# Sequence edits in a minibinder against an allene oxide cyclase barrel-like protein

The surface covered by this binder was a group of β-strands and their flanking loops, with hydrophobic side chains scattered among polar ones. It belongs to an allene oxide cyclase barrel-like domain-containing protein from an Actinomycetes bacterium.

Target sequence: MAISLALVTSSIAASAAANASQSTHAEVRTIVVRSVSTKVTVAKDTPPLQVFNTGDVLGVTDVLENVSRQFGRPAGAAVGSDRGSARQLADGTMRYTGTAVLPGGTVSISGVLGNAQSRLDVTGGTGAYQGVRGSLIVGDGMTPLNTYRLIFPIAA

Starting binder, 83 residues: MESEERLYFPGETEVEFGEYTYLVKPEVKESPEGPYLDIPVIVSRDGEELVRVVIKKPSGNLIFSLDELQEILSKAREAAEAA

All structures and binding effects here were computed, not measured. Each mutant was built on the running best, initially the starting binder, and its edits were kept only if it ranked higher.

1. E5D with Y8N was predicted to be a wash. Binder Y8, in the first strand, had lain against target V138 and G139 and hydrogen-bonded to the V138 backbone. In a shifted pose, the smaller asparagine only grazed target R34 and M142 to P144, while binder D5 found no lasting partner.

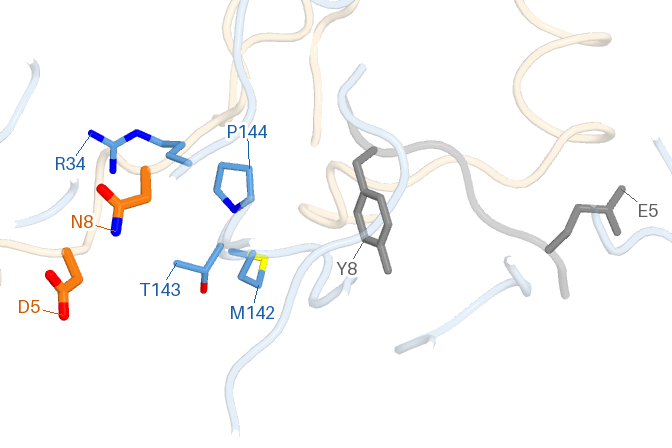
Y8N and E5D near target R34, M142 and P144, with the old binder overlaid on the new pose (old side chains gray, new orange, target residues blue). These views use one predicted model apiece and draw its polar contacts as dashes; only those that persist from model to model count as bonds in the text.

2. Swapping in S3N and Q70W gave a weaker predicted binder, with no reliable placement on the target. Binder S3 had made no stable contact, but Q70, on the helix, had hydrogen-bonded to the backbone of target Q50 and F52. Tryptophan may have been too bulky there.

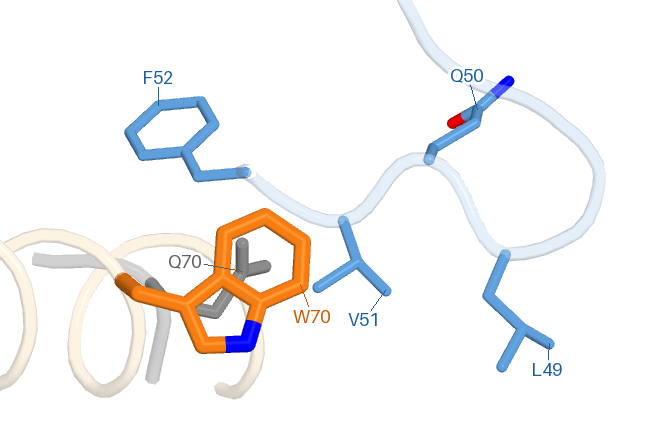
Q70W beside target Q50, V51 and F52.

3. The models suggested that E4Y with T13V strengthened binding, and this became the running best. Binder loop position 4 brushed target N115 before and after, and position 13 stayed against target T38. Valine suits a β-strand, but the contacts did not explain the gain.

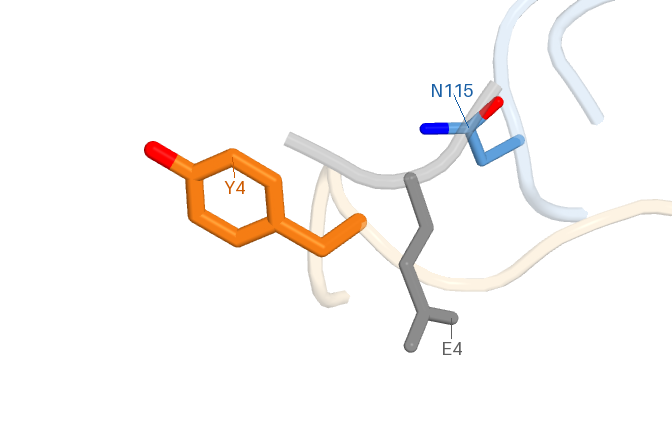
E4Y beside target N115.

4. L7E with V15A brought a large predicted impairment. Binder L7 had rested on target M1, and binder V15 had lightly touched target V40. The mutant had no dependable pose, perhaps because adding a charge to one strand and trimming another undermined hydrophobic packing.

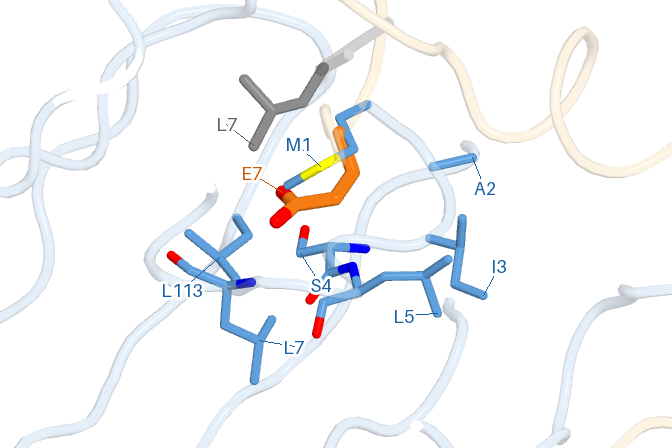
L7E near target M1, I3 and L113, overlaid on the earlier pose.

5. Introducing F17Y and I63V left a weaker binder in the model. Binder F17 had nestled among target V42, D45, Q50, V51 and F52. Tyrosine kept those neighbors and added hydrogen bonds, but the pose moved and binder R77 lost target Q50. The shorter V63 also gave up isoleucine's contacts with target G141 and M142, so either edit could have been responsible.

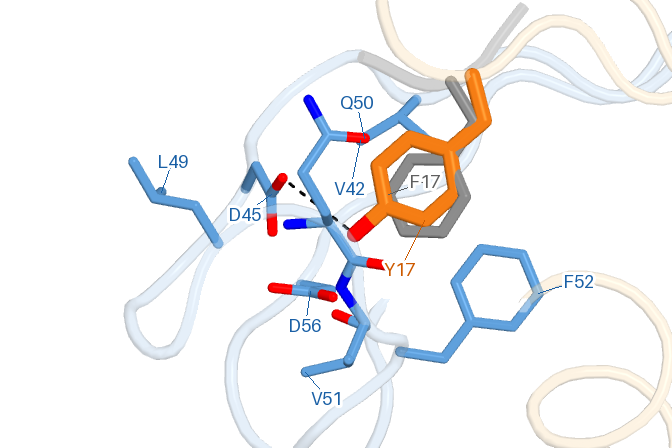
F17Y among target V42, D45, Q50 and F52.

6. F17I with L69F was expected to weaken binding greatly, and no trustworthy pose emerged. Both original side chains had touched target F52. Removing a ring from the binder's strand and adding one to its helix probably spoiled the fit around that residue.

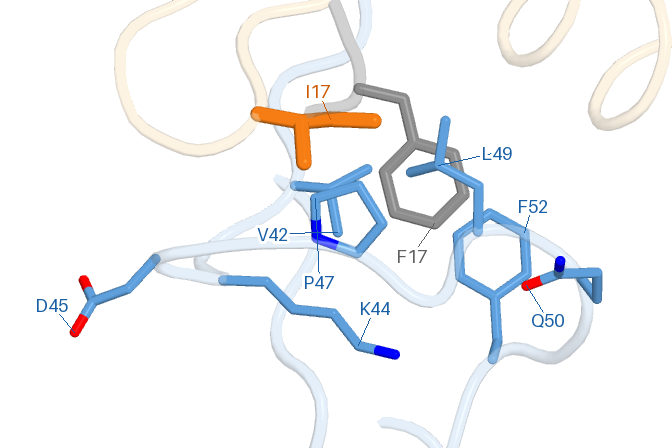
F17I among target V42, D45, Q50 and F52.

7. For F9R with F17Y, the prediction was an impairment. Binder F9 had lacked a steady target contact, whereas arginine paired with the binder's own E65 and approached the like charge of target R34. Binder Y17 again hydrogen-bonded to target D45, and the pose again shifted. Charge repulsion or the added hydroxyl could have been costly.

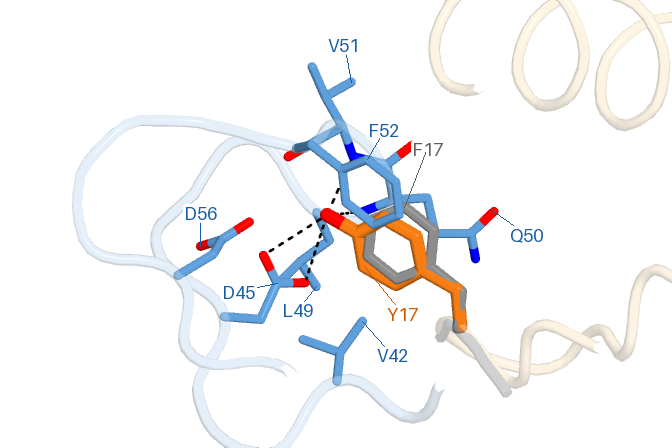
F17Y with target D45, Q50, F52 and D56.

8. Swapping in V15G and F17P made a far weaker predicted binder, without a credible pose. Both sat in the second strand, where binder E14 and E16 had paired backbone to backbone with target T38, V40 and V42. Flexible glycine and proline, which lacks a backbone NH, likely disrupted that strand, and the F17 ring was gone too.

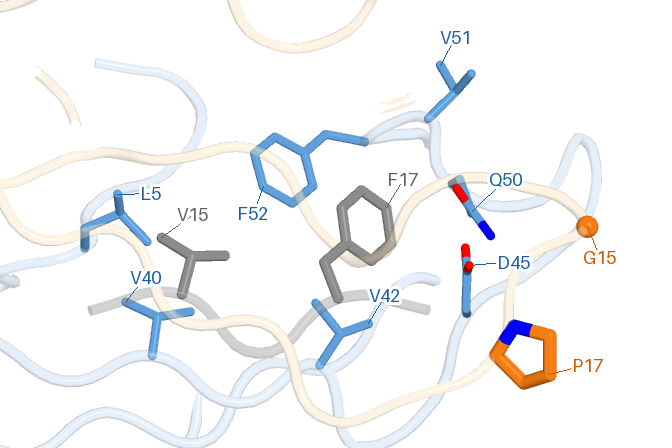
F17P and V15G near target V40, V42 and F52, overlaid on the earlier pose.

9. The calculations indicated that Q70H with L73V weakened binding sharply. Binder Q70 had hydrogen-bonded to the backbone of target F52, and binder L73 had leaned on the same residue. The new placement was uncertain, plausibly because the helix lost both holds at once.

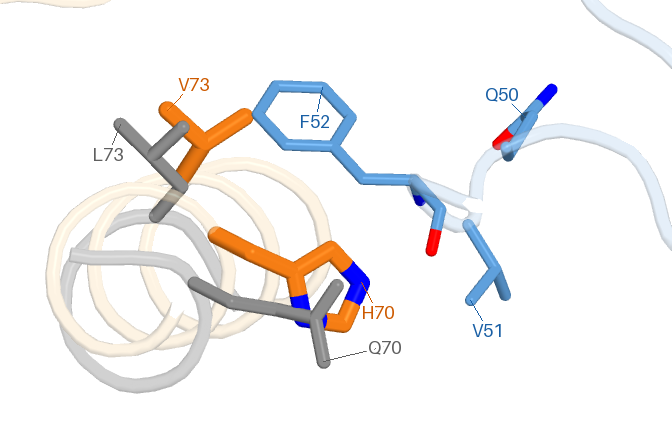
Q70H and L73V beside target Q50, V51 and F52.

10. E2K with E5M was a large predicted improvement and became the running best. Binder E5 had only skimmed the target, but methionine settled onto target V60, A86 and M94, a hydrophobic patch suited to a flexible, nonpolar chain. The pose shifted, and binder Y4 gained a backbone hydrogen bond with target G92. Binder K2 merely brushed that glycine.

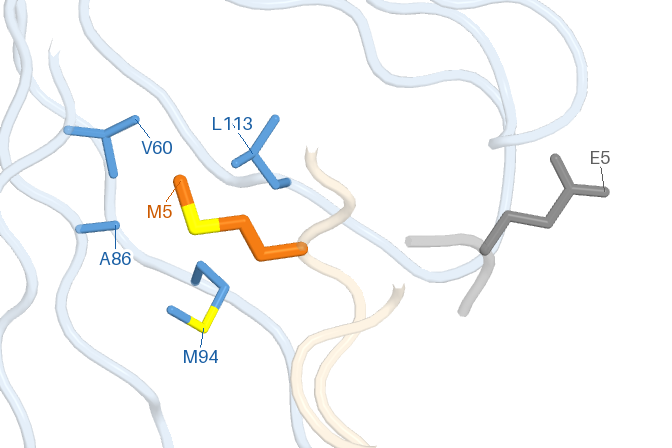
E5M with target V60, A86 and M94, the old binder overlaid on the new pose.

11. Putting in M5Y and R6Q lowered the expected affinity. Tyrosine touched target M94 and L113 but missed V60 and A86, suggesting that a rigid ring fitted the patch less well. Binder Q6 also lost arginine's faint contact with target D140 and G141.

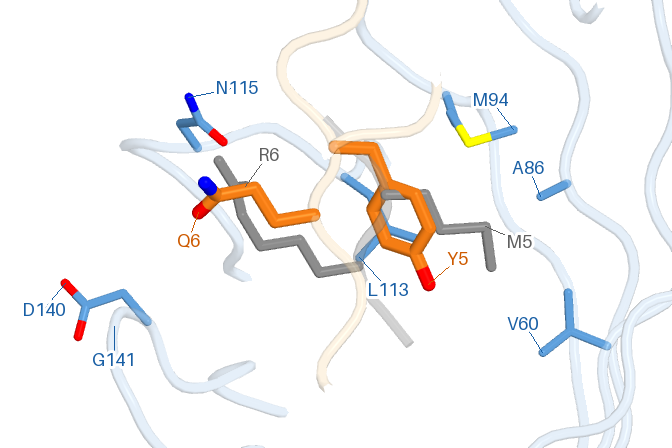
M5Y and R6Q near target V60, M94, L113 and D140.

12. In the models, Y4E with I63Y left binding about unchanged. Glutamate kept target G114 and N115 but lost G92 and T93. Tyrosine at binder position 63 covered the same target loop as isoleucine, G141 to P144, which apparently had room for a ring.

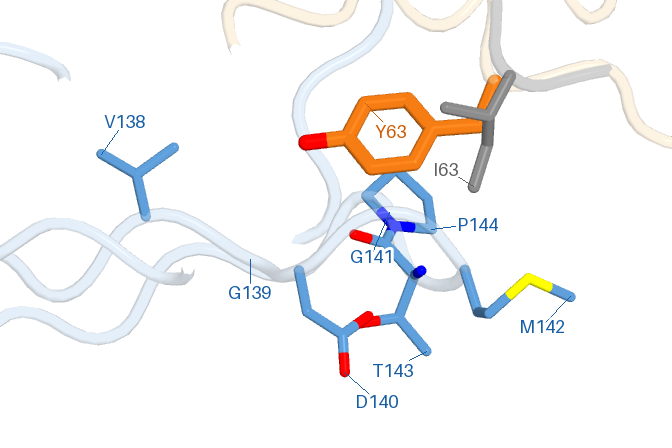
I63Y along target G141 to P144.

13. Y4L with I63L came out as a predicted tie. Binder L4 preserved tyrosine's contacts and added a backbone hydrogen bond to target N115, while binder L63 touched target D140 and P144 in place of the stretch from G141 to P144. Position 4 did not appear to need an aromatic side chain.

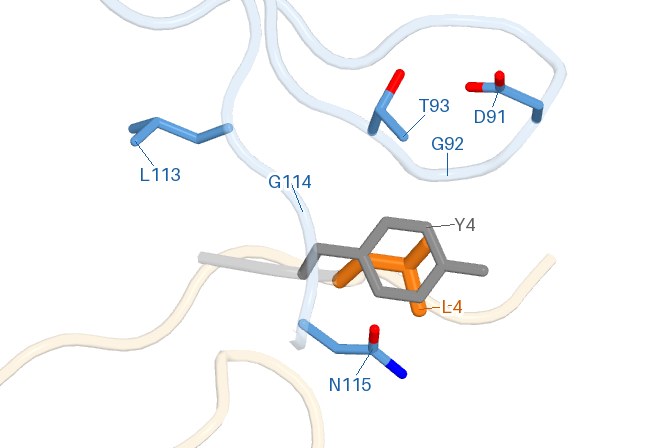
Y4L beside target G92, T93, G114 and N115.

14. Swapping in E12T and E16Y gave an about equally good binder, as modelled. Binder position 12 stayed at the fringe of target S37 and T38. Binder Y16 lost glutamate's salt bridge to target K39 and hydrogen bond to T41, but kept the backbone pairing with V40 and V42, which probably mattered more.

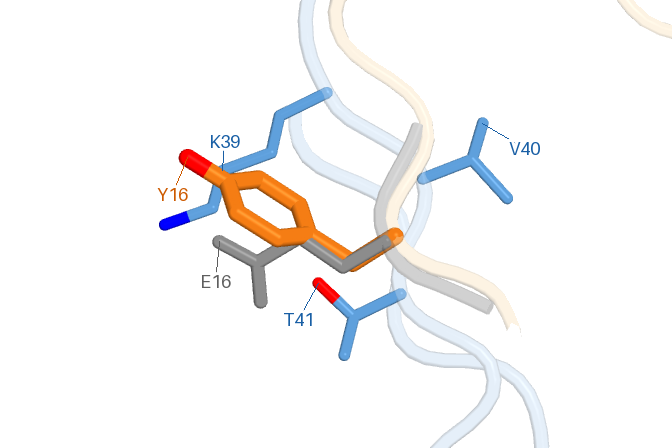
E16Y beside target K39, V40 and T41.

15. K2E with E14Q was expected to leave binding much as it was. Binder Q14 made the same backbone bonds to target T38 and V40 as glutamate, and position 2 lost only a glancing touch on target G92. Undoing E2K at no evident cost pointed to M5 as the likelier source of mutant 10's gain.

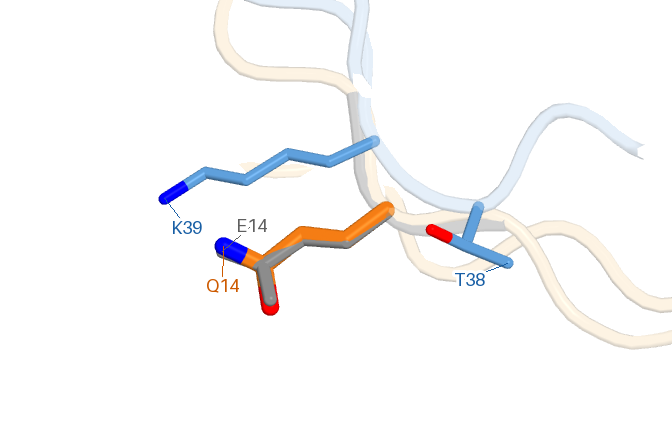
E14Q beside target T38 and K39.

16. L7N with F17A was a severe predicted impairment, with no reliable pose. Binder L7 had by now been lying on target S37 and V60, and binder F17 had filled the site between target V42 and F52. Neither polar asparagine nor tiny alanine seemed able to replace that nonpolar surface.

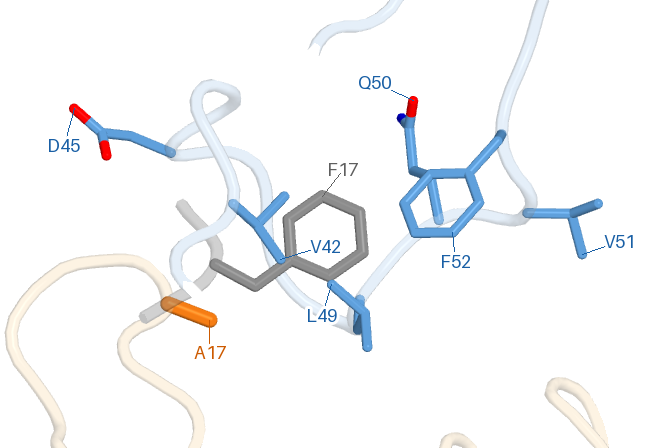
F17A among target V42, D45, Q50 and F52.

17. Introducing P10L and Q70N left predicted affinity about level. Leucine sat on target V36 as proline had. The shorter amide of binder N70 lost the hydrogen bond to target Q50, but kept the one to the F52 backbone and still touched V51 and F52.

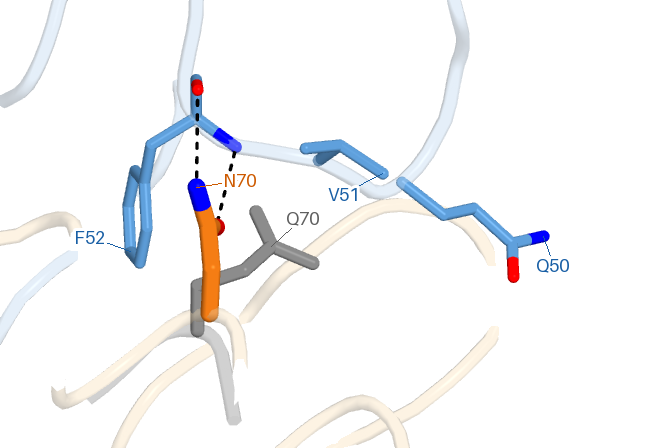
Q70N beside target Q50, V51 and F52.

18. The prediction for F9I with Q70N was stronger binding, making it the running best. Binder I9 gave up phenylalanine's contact with target S37, and binder N70 behaved as in mutant 17. Binder R6, N61 and R77 gained hydrogen bonds to the backbones of target N115, G141 and Q50, respectively. The comparison with mutant 17 suggested an indirect benefit from F9I, though neither edit was tested alone.

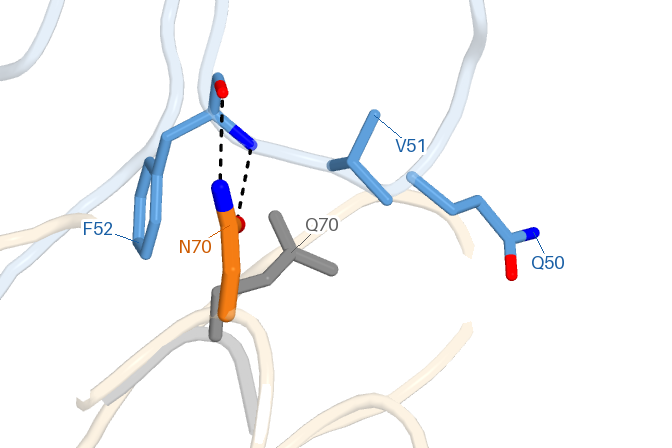
Q70N with target Q50, V51 and F52.

Mutant 18 was the best overall, with a confidently predicted interface that ranked far above the start. It carried E2K, E4Y, E5M, F9I, T13V and Q70N.

Final binder: MKSYMRLYIPGEVEVEFGEYTYLVKPEVKESPEGPYLDIPVIVSRDGEELVRVVIKKPSGNLIFSLDELNEILSKAREAAEAA

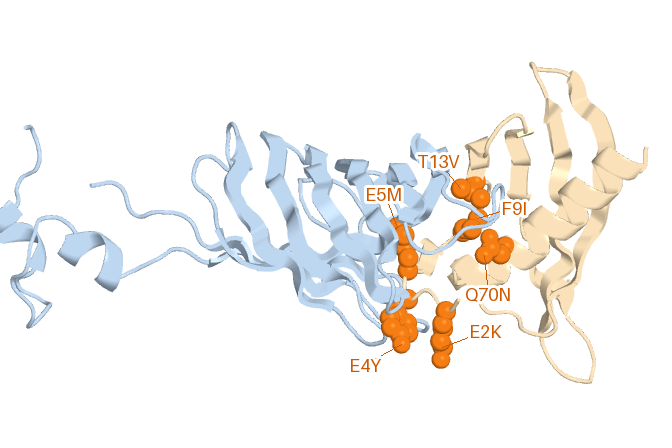
The final complex, with the target pale blue, the binder pale orange and side chains that differ from the start as orange spheres.

The predictions favored a binder strand paired with target T38 to V42, supported by two hydrophobic anchors. One was binder F17, joined around target F52 by the binder's helix leucines 66, 69 and 73 and an amide, glutamine or asparagine, at 70. The other was a flexible methionine at binder position 5, on target V60, A86 and M94. Binder positions 14 and 16 seemed to work mainly through their backbones, position 4 tolerated varied chemistry, and 63 accepted isoleucine, leucine or tyrosine.

Because edits came in pairs, the things to avoid were less certain. The predictions disfavored every mutant that replaced binder F17, even with tyrosine. They also went against those with polar residues at 7, alanine or glycine at 15, rings at 5, 69 or 70, valine at 63 or 73, or a positive charge near target R34.